Interviewer: What are the starting sequences built around? The target is undecaprenyl-phosphate 4-deoxy-4-formamido-L-arabinose transferase from the FCB group: MIAGKTVSLVIPAHNEEKGLLRVLAAVPEGIDEIIVVDNASTDSTAAVAASFGPRVRVVPQPEKGYGSAYMAGLPASTSEILTTADADGTYPVELIPFLVEKLEGGGWDFISARRVADDRAGNFNNILRFSGNAILTAWTVILFWKFIRDSQSGMWVFRKSVLDRLKLTSRGMPFSEEIKIEAWRARGVRCCEVPVPFSYSTRLGEAKLRLWRDGARNLAFLFAKRFGIPMTGA

The binder is a 73-residue minibinder: MSKKELLFILFSILVVLLFLLLQYSDFFKFSKSNGKYSVKNFDFSEVDDDSDSDRIFKAFMKLYKKIWKYDDE

Backbone model:
């Protein structure tokens, strides 16, 4: 419980058996419920999550997808405040109590963590990731007229009641931009961004190719959502 | 290509370049400085939702919205 509110953390996980315990071990005591969404894993992710302790609930989602995982995990949570982070240790889950306190103390309804790169991984891949994020964020702002500085962040803190005001359709990676678009557009939802430190992983070759394909998909989703064009599996 | 379409494309390119410059400036600052960020070293008193780059960005988007709206008349 943080600032007198119950708090859930939702973590989508696909084949994260090796790193998931590190993320779970870093979760502050004030988090009442940790929902690990086992998203079509073929390894021991679910078993590893279940073994951690009584705060962890494993929610299966057999439909692979970043958005599909959240569509299962967010409604399954039981707390007044929902929080999110990836299973790969890139987001500072230790800051969740600070973000919840900011949400309650400032009268906010939705906070998106604005990622500030950890300088330890300062290299060409980080420049590419920042450039891709900047392009996608610029187009989010152009198309939707909402001042967001990090459209691709996967770390959010918000009141569970906000979900009722969001039209969430993406089953894939564009879910992260969609939830922010919907939150910033929703009447009566007070939104802000808070800078947090963020660690990138570095990968050769494959990461660069996947990065461009994922970026193109996210960009296409922005236009499809703006003009009401359905994009199944996006 | 119509004049309105060309102006929209040009303005959109300028917004993208502005965002790239803002992101590169933040990255460059962190790369050159002592700029390590961790939970233990993060100064929460410096959390600012009204930075200079954010103000410049908001002003730029207000101008863009005014121009777009004016051209739609």
């Amino acid at each position: 419980m943080i600032a007198g509110k119950t708090v859930s953390l939702v973590i989508p996980a696909h084949n994260e058996e090796k790193g998931l315990l590190r993320v779970l071990a870093a979760v502050p005591e004030g988090i009442d419920e940790i929902i690990v969404v086992d998203n079509a894993s073929t390894d021991s992710t679910a078993a590893v999550a279940a073994s951690f302790g009584p705060r962890v609930r494993v929610v299966p989602q057999p439909e692979k997808g970043y958005g599909s995982a959240y569509m299962a995990g967010l409604p399954a949570s039981t707390s007044e405040i929902l929080t999110t982070a990836d299973a790969d240790g890139t987001y500072p889950v230790e800051l969740i109590p600070f973000l919840v306190e900011k949400l309650e103390g400032g009268g906010w309804d939705f906070i998106s963590a604005r990622r500030v790169a950890d300088d330890r991984a300062g290299n060409f891949n980080n420049i590419l990731r920042f450039s891709g994020n900047a392009i996608l964020t610029a187009w989010t702002v152009i198309l939707f007229w909402k001042f967001i500085r990090d459209s691709q962040s996967g770390m959010w803190v918000f009141r569970k009641s906000v979900l009722d005001r969001l039209k969430l359709t993406s089953r894939g990676m564009p879910f992260s931009e969609e939830i922010k678009i919907e939150a910033w557009r929703a009447r009566g939802v007070r939104c802000c961004e808070v800078p947090v430190p963020f660690s990138y992983s570095t990968r050769l070759g494959e990461a660069k190719l996947r990065l461009w394909r994922d970026g193109a998909r996210n960009l296409a989703f922005l236009f499809a959502k703006r003009f009401g064009i359905p994009m199944t599996g996006a | 290509m119509s004049k309105k379409e060309l102006l929209f494309i040009l303005f959109s390119i300028l917004v993208v370049l502005l965002f790239l410059l803002l992101q590169y400036s933040d990255f460059f600052k962190f790369s050159k400085s002592n700029g390590k960020y961790s939970v233990k070293n993060f100064d929460f008193s410096e959390v600012d939702d009204d930075s200079d780059s954010d103000r410049i960005f908001k002003a730029f988007m207000k101008l863009y919205k005014k121009i777009w709206k004016y051209d739609d008349e």

Designer: The site includes a largely hydrophobic target helix from F130 to I142, followed by a loop carrying W145, F147 and R149. Strands present R114, V116 and V194 to F198, with a charged loop at D118 to R120 and a helical patch around L95. The starting binder has no reliable pose on the target. All structures and outcomes here are computed predictions, and none comes from an assay.

Interviewer: We'll call the best design so far the template. How does the starting one respond to Q23R in helix 1, F44H in the connecting loop and K58P in helix 2?

Designer: The mutant ranks worse and is set aside. Neither design is placed with confidence, so contacts can't explain it. Proline may disrupt helix 2, but its effect isn't separated from the other substitutions.

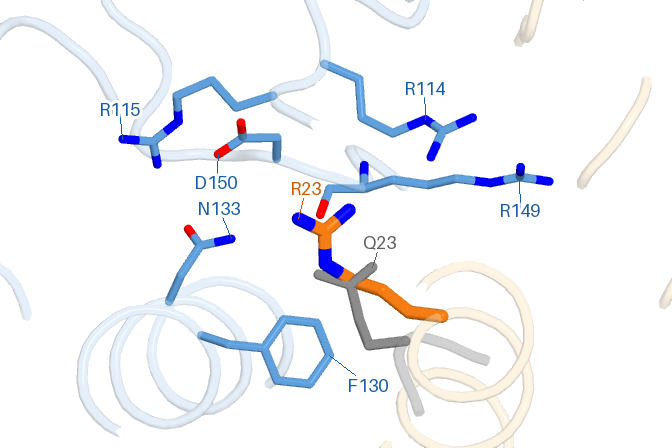
Binder Q23R near target F130, N133 and R149, with the old binder laid onto the new pose, the old side chain gray, the new one orange and target residues blue. Each close-up shows one of several predicted models, with close polar atoms joined by dashes; the text goes by what most predictions agree on, which may be fewer bonds.

Interviewer: What about F19I, in helix 1?

Designer: Predicted binding is essentially unchanged, and the template stays. Trading an aromatic ring for a branched hydrophobic side chain leaves the pose uncertain.

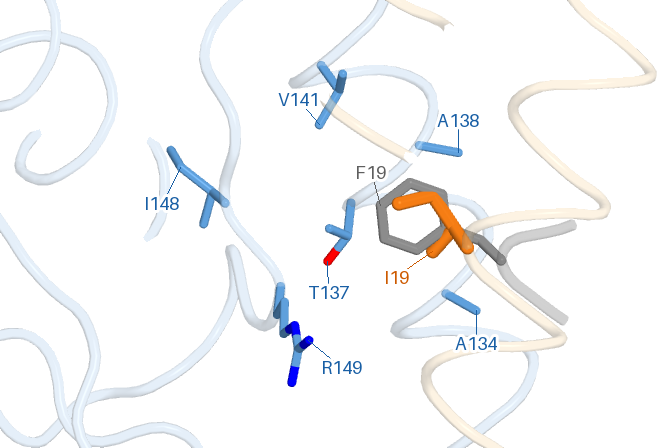
Binder F19I with target A134, T137, A138 and V141.

Interviewer: And F19H, together with V47F in the loop?

Designer: Predicted binding is improved, and a defined pose emerges. Binder H19 rests against target A134, T137, A138 and V141 and hydrogen-bonds to the I148 backbone. Binder F47 covers target V116 and P195, while its backbone hydrogen-bonds to R114. Histidine offers a polar ring that neither phenylalanine nor isoleucine has, and F47 adds hydrophobic surface. Either could be responsible, and both enter the template.

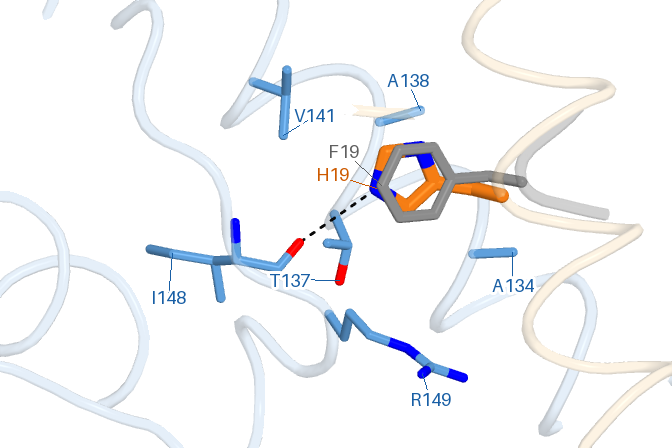
Binder F19H with target A134, T137, A138, V141 and I148.

Interviewer: What do the loop substitutions S38G and V39I do?

Designer: They leave the ranking about level, so neither is kept. Binder S38 only grazes target P197, and glycine makes no lasting contact. Binder V39 lies against target E94 and L95, and the longer isoleucine also reaches P92, with no evident net benefit.

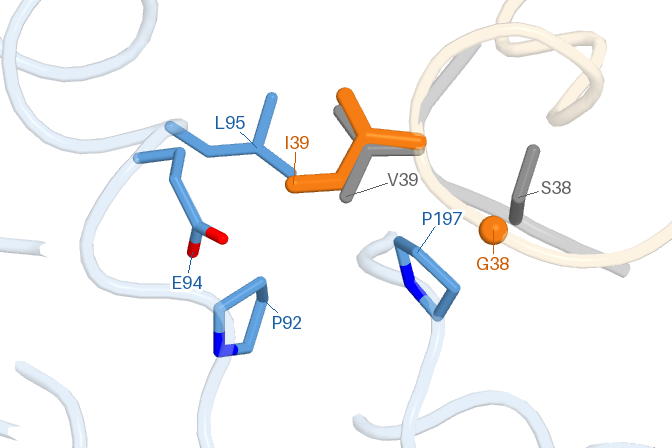
Binder V39I and S38G with target P92, E94, L95 and P197.

Interviewer: How does F42L fare, in the same loop?

Designer: Predicted binding is reduced. Binder F42 sits on target V116, P195, V196 and P197, whereas with leucine the binder has no dependable pose. This valine and proline surface seems to suit a broad, flat ring better than a smaller aliphatic group. F42 stays.

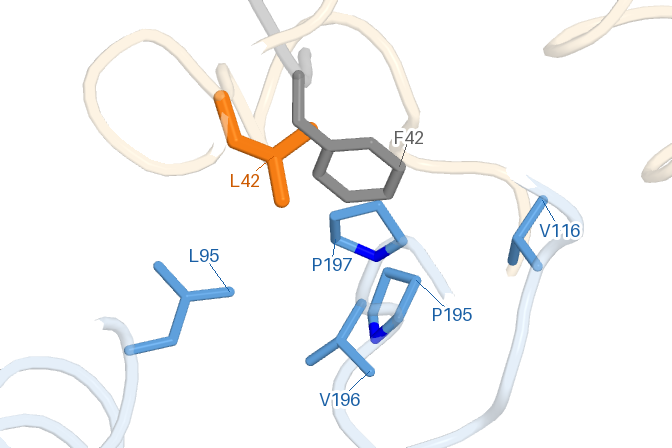
Binder F42L with target V116, P195, V196 and P197.

Interviewer: What happens with F8Y in helix 1 and D54S in helix 2?

Designer: That pair ranks worse and is dropped. In the template, binder F8 touches target I142, and binder D54 meets target F147 and forms a salt bridge with R149. The mutant's placement is uncertain. Losing the negative charge is a plausible cause, but so is adding a hydroxyl beside a hydrophobic residue.

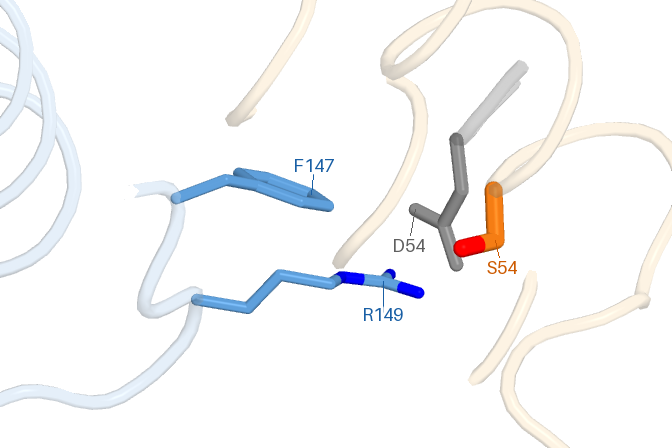
Binder D54S with target F147 and R149.

Interviewer: And the neighbouring substitution, S53A?

Designer: It ranks better and becomes the template. Binder S53 has no persistent target contact, but alanine settles against target F147. Elsewhere, binder D50 gains salt bridges with target R114 and R149, and binder D49 no longer sits near the like charge of target E193. Alanine favors helices and suits an aromatic neighbour, so it may seat helix 2 in a way that also aligns the nearby acids.

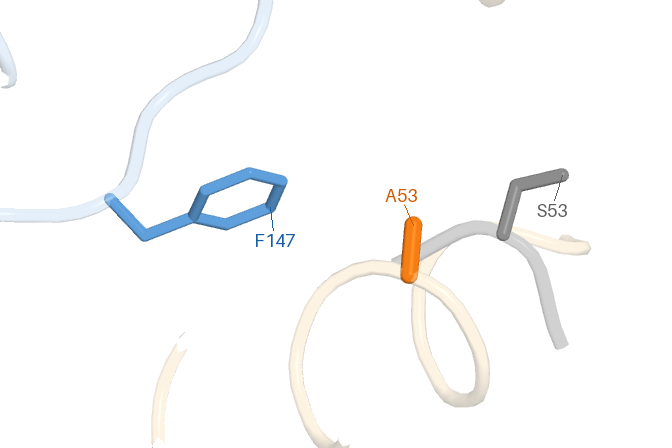
Binder S53A with target F147.

Interviewer: What comes of F30I, in helix 1?

Designer: Predicted binding is improved, so I30 is carried forward. The phenylalanine lies against target D118, while isoleucine contacts target V116. A hydrophobic side chain is probably better matched with valine than with a carboxylate.

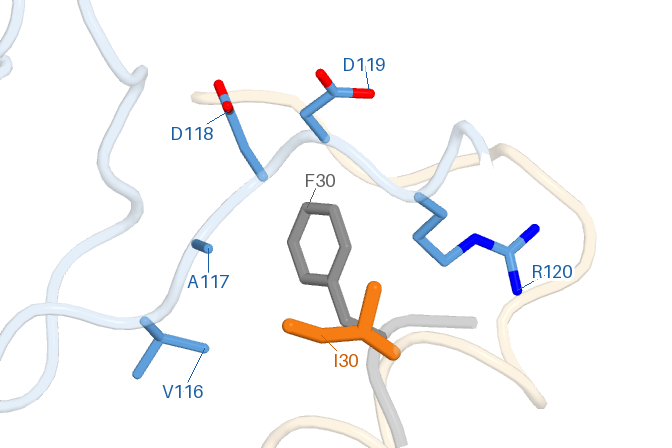
Binder F30I with target V116, D118 and R120.

Interviewer: Suppose helix 1 takes V15F, H19Y and S31R together.

Designer: The mutant ranks far worse, and none is retained. Binder V15 contacts target A138, V141 and I142, but F15 meets W145 instead. Binder Y19 keeps the hydrogen bond to the target I148 backbone while losing A134 and F147. Binder R31 forms a salt bridge with target D119, where serine had no stable partner.

The pose also shifts. Binder Q23 and Y24 gain target R149 and F130 respectively, while binder F8, V16 and L20 lose target I142, A138 and S131. The larger rings may pry the helices out of their close fit, though no single substitution can be blamed.

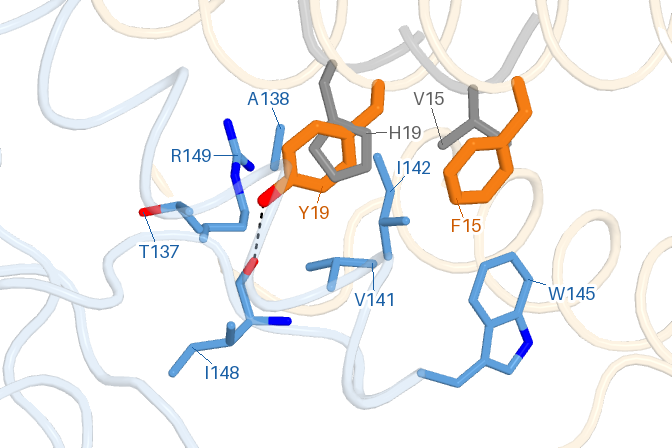
Binder H19Y and V15F with target A138, V141, W145 and I148, the old binder laid onto the new pose.

Interviewer: How about F11M and S31N in helix 1, with F57Y in helix 2?

Designer: This combination ranks better, and all three join the template. Their own contacts hardly explain it. Binder position 11 gives up target I142, binder N31 just brushes target R120, and binder position 57 keeps target F147 but loses V141.

The benefit may lie elsewhere: binder V16 gains target I135, binder Q23 hydrogen-bonds to target N133, and binder F44 reaches target V194. Against that, binder F8 loses target I142, and binder V15 loses target A138 and V141. The credit can't be divided among the substitutions.

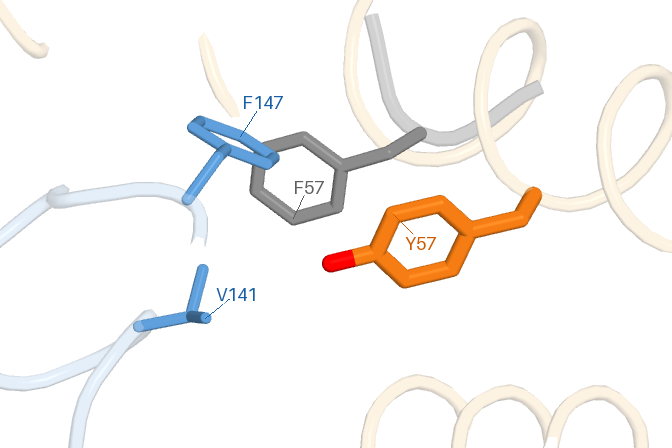
Binder F57Y with target V141 and F147, the old binder laid onto the new pose.

Interviewer: What does F27Q do in helix 1?

Designer: It improves predicted binding and is kept. Phenylalanine scarcely reaches target D119, whereas glutamine lies against it and hydrogen-bonds to its backbone. An amide seems a better fit for this charged loop. Binder Q23 also gains a hydrogen bond to the target F130 backbone, and binder V15 and D26 pick up target A138 and V116 respectively, although binder L20 leaves target S131.

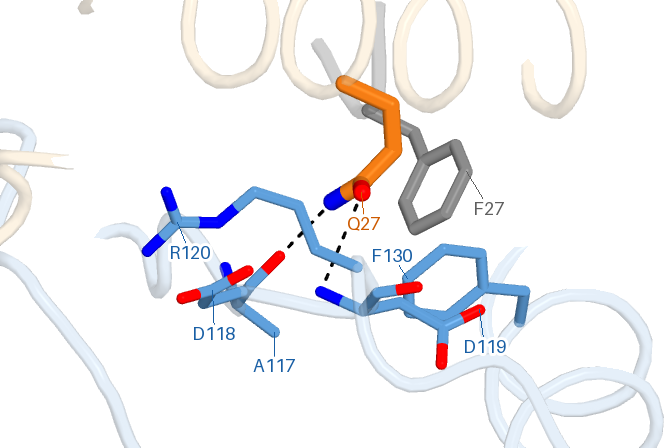
Binder F27Q with target D118, D119, R120 and F130.

Interviewer: Back at binder position 11, what about M11Y?

Designer: Predicted binding is sharply reduced, so methionine stays. It has no steady partner on the target, while tyrosine engages target I142 and W145. However, the binder loses the contacts of V16 with target I135 and F44 with target V194, along with the Q23 hydrogen bond to the target F130 backbone. A ring here may gain local packing at the expense of the wider fit, which would also be consistent with the earlier F11.

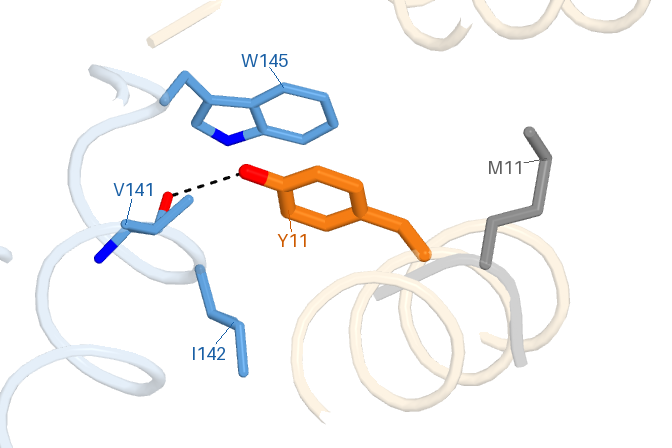
Binder M11Y with target V141, I142 and W145, the old binder laid onto the new pose.

Interviewer: And Y37P, in the loop?

Designer: It ranks far worse and is discarded. Binder Y37 spans target V116, D118 and P197 and hydrogen-bonds to the V116 backbone. Proline keeps D118 and P197 but loses V116 altogether. Binder K36 gains target D118, yet binder V39, Y70 and E73 lose packing against target P197, I142 and K146 respectively. The missing hydrogen bond and proline's constrained backbone could both contribute.

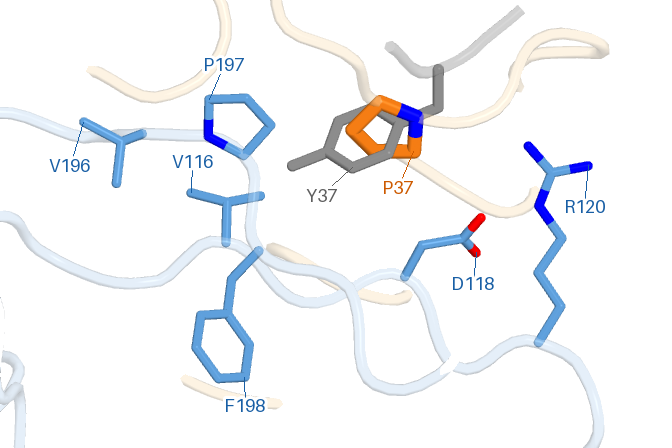
Binder Y37P with target V116, D118 and P197.

Interviewer: How does M61R compare, in helix 2?

Designer: Predicted binding is greatly reduced, and the template keeps M61. Both side chains lie against target W145 and F147, but burying a charge there may cost more than burying methionine. The binder's V16, Q23 and F44 also lose the same contacts as with M11Y. A salt bridge gained between binder D50 and target R149 evidently doesn't compensate.

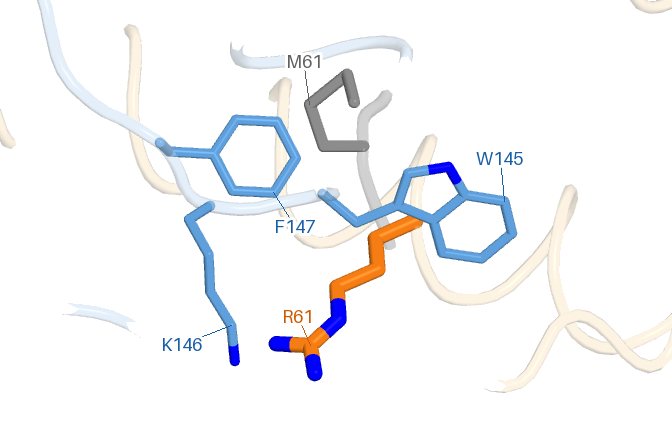
Binder M61R with target W145, K146 and F147, the old binder laid onto the new pose.

Interviewer: What is the effect of V16I, in helix 1?

Designer: The mutant ranks worse, so valine remains. Either residue contacts target I135 and A138. With isoleucine, binder N31 settles against target R120, but binder S12 loses target W139, binder M61 loses target W145, and binder Y70 loses its hydrogen bond to the target I142 backbone. The extra carbon may be enough to disturb a tight fit between helices.

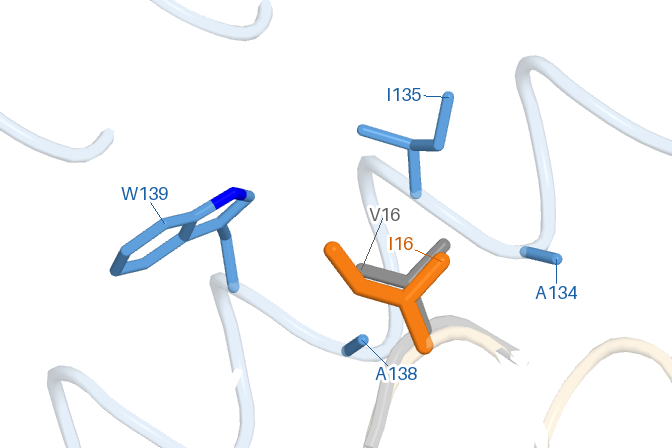
Binder V16I with target A134, I135, A138 and W139.

Interviewer: Which design is best overall?

Designer: The template carrying F11M, H19 from F19H, F27Q, F30I, S31N, V47F, S53A and F57Y. It ranks far better than the start, and its predicted interface is confident. Its sequence is: MSKKELLFILMSILVVLLHLLLQYSDQFKINKSNGKYSVKNFDFSEFDDDSDADRIYKAFMKLYKKIWKYDDE

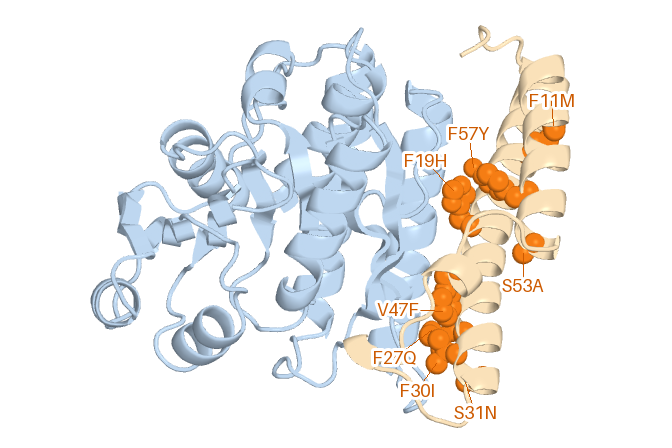
The whole final complex, with the target pale blue, the binder pale orange and side chains that differ from the start shown as orange spheres.

Interviewer: So what does this target want from a binder?

Designer: Along the target helix from A134 to I142, the predictions favor compact side chains, as at binder V15, V16 and H19, with Q23 hydrogen-bonding to the nearby target F130 backbone. Over the target strands around V116 and V194 to P197, they favor aromatic loop residues: binder Y37, F42, F44 and F47. Single substitutions support Y37 and F42 most directly. Beside target V116 to R120, they prefer an aliphatic residue at binder position 30 and a hydrogen-bonding amide at 27.

Target W145 and F147 are best matched by uncharged packing from binder A53, Y57 and M61. Acids complete the modelled interface, with binder D26 pairing with target R114, binder D49 and D54 with target R149, and binder E73 with target K146.

In the binder, the predictions disfavor tyrosine at 11, extra bulk at 16, proline at 37, leucine in place of the ring at 42 and arginine at 61. Enlarging 15 and 19 together is also suspect. They favor preserving the fit across the whole site over gaining a local contact that disturbs it.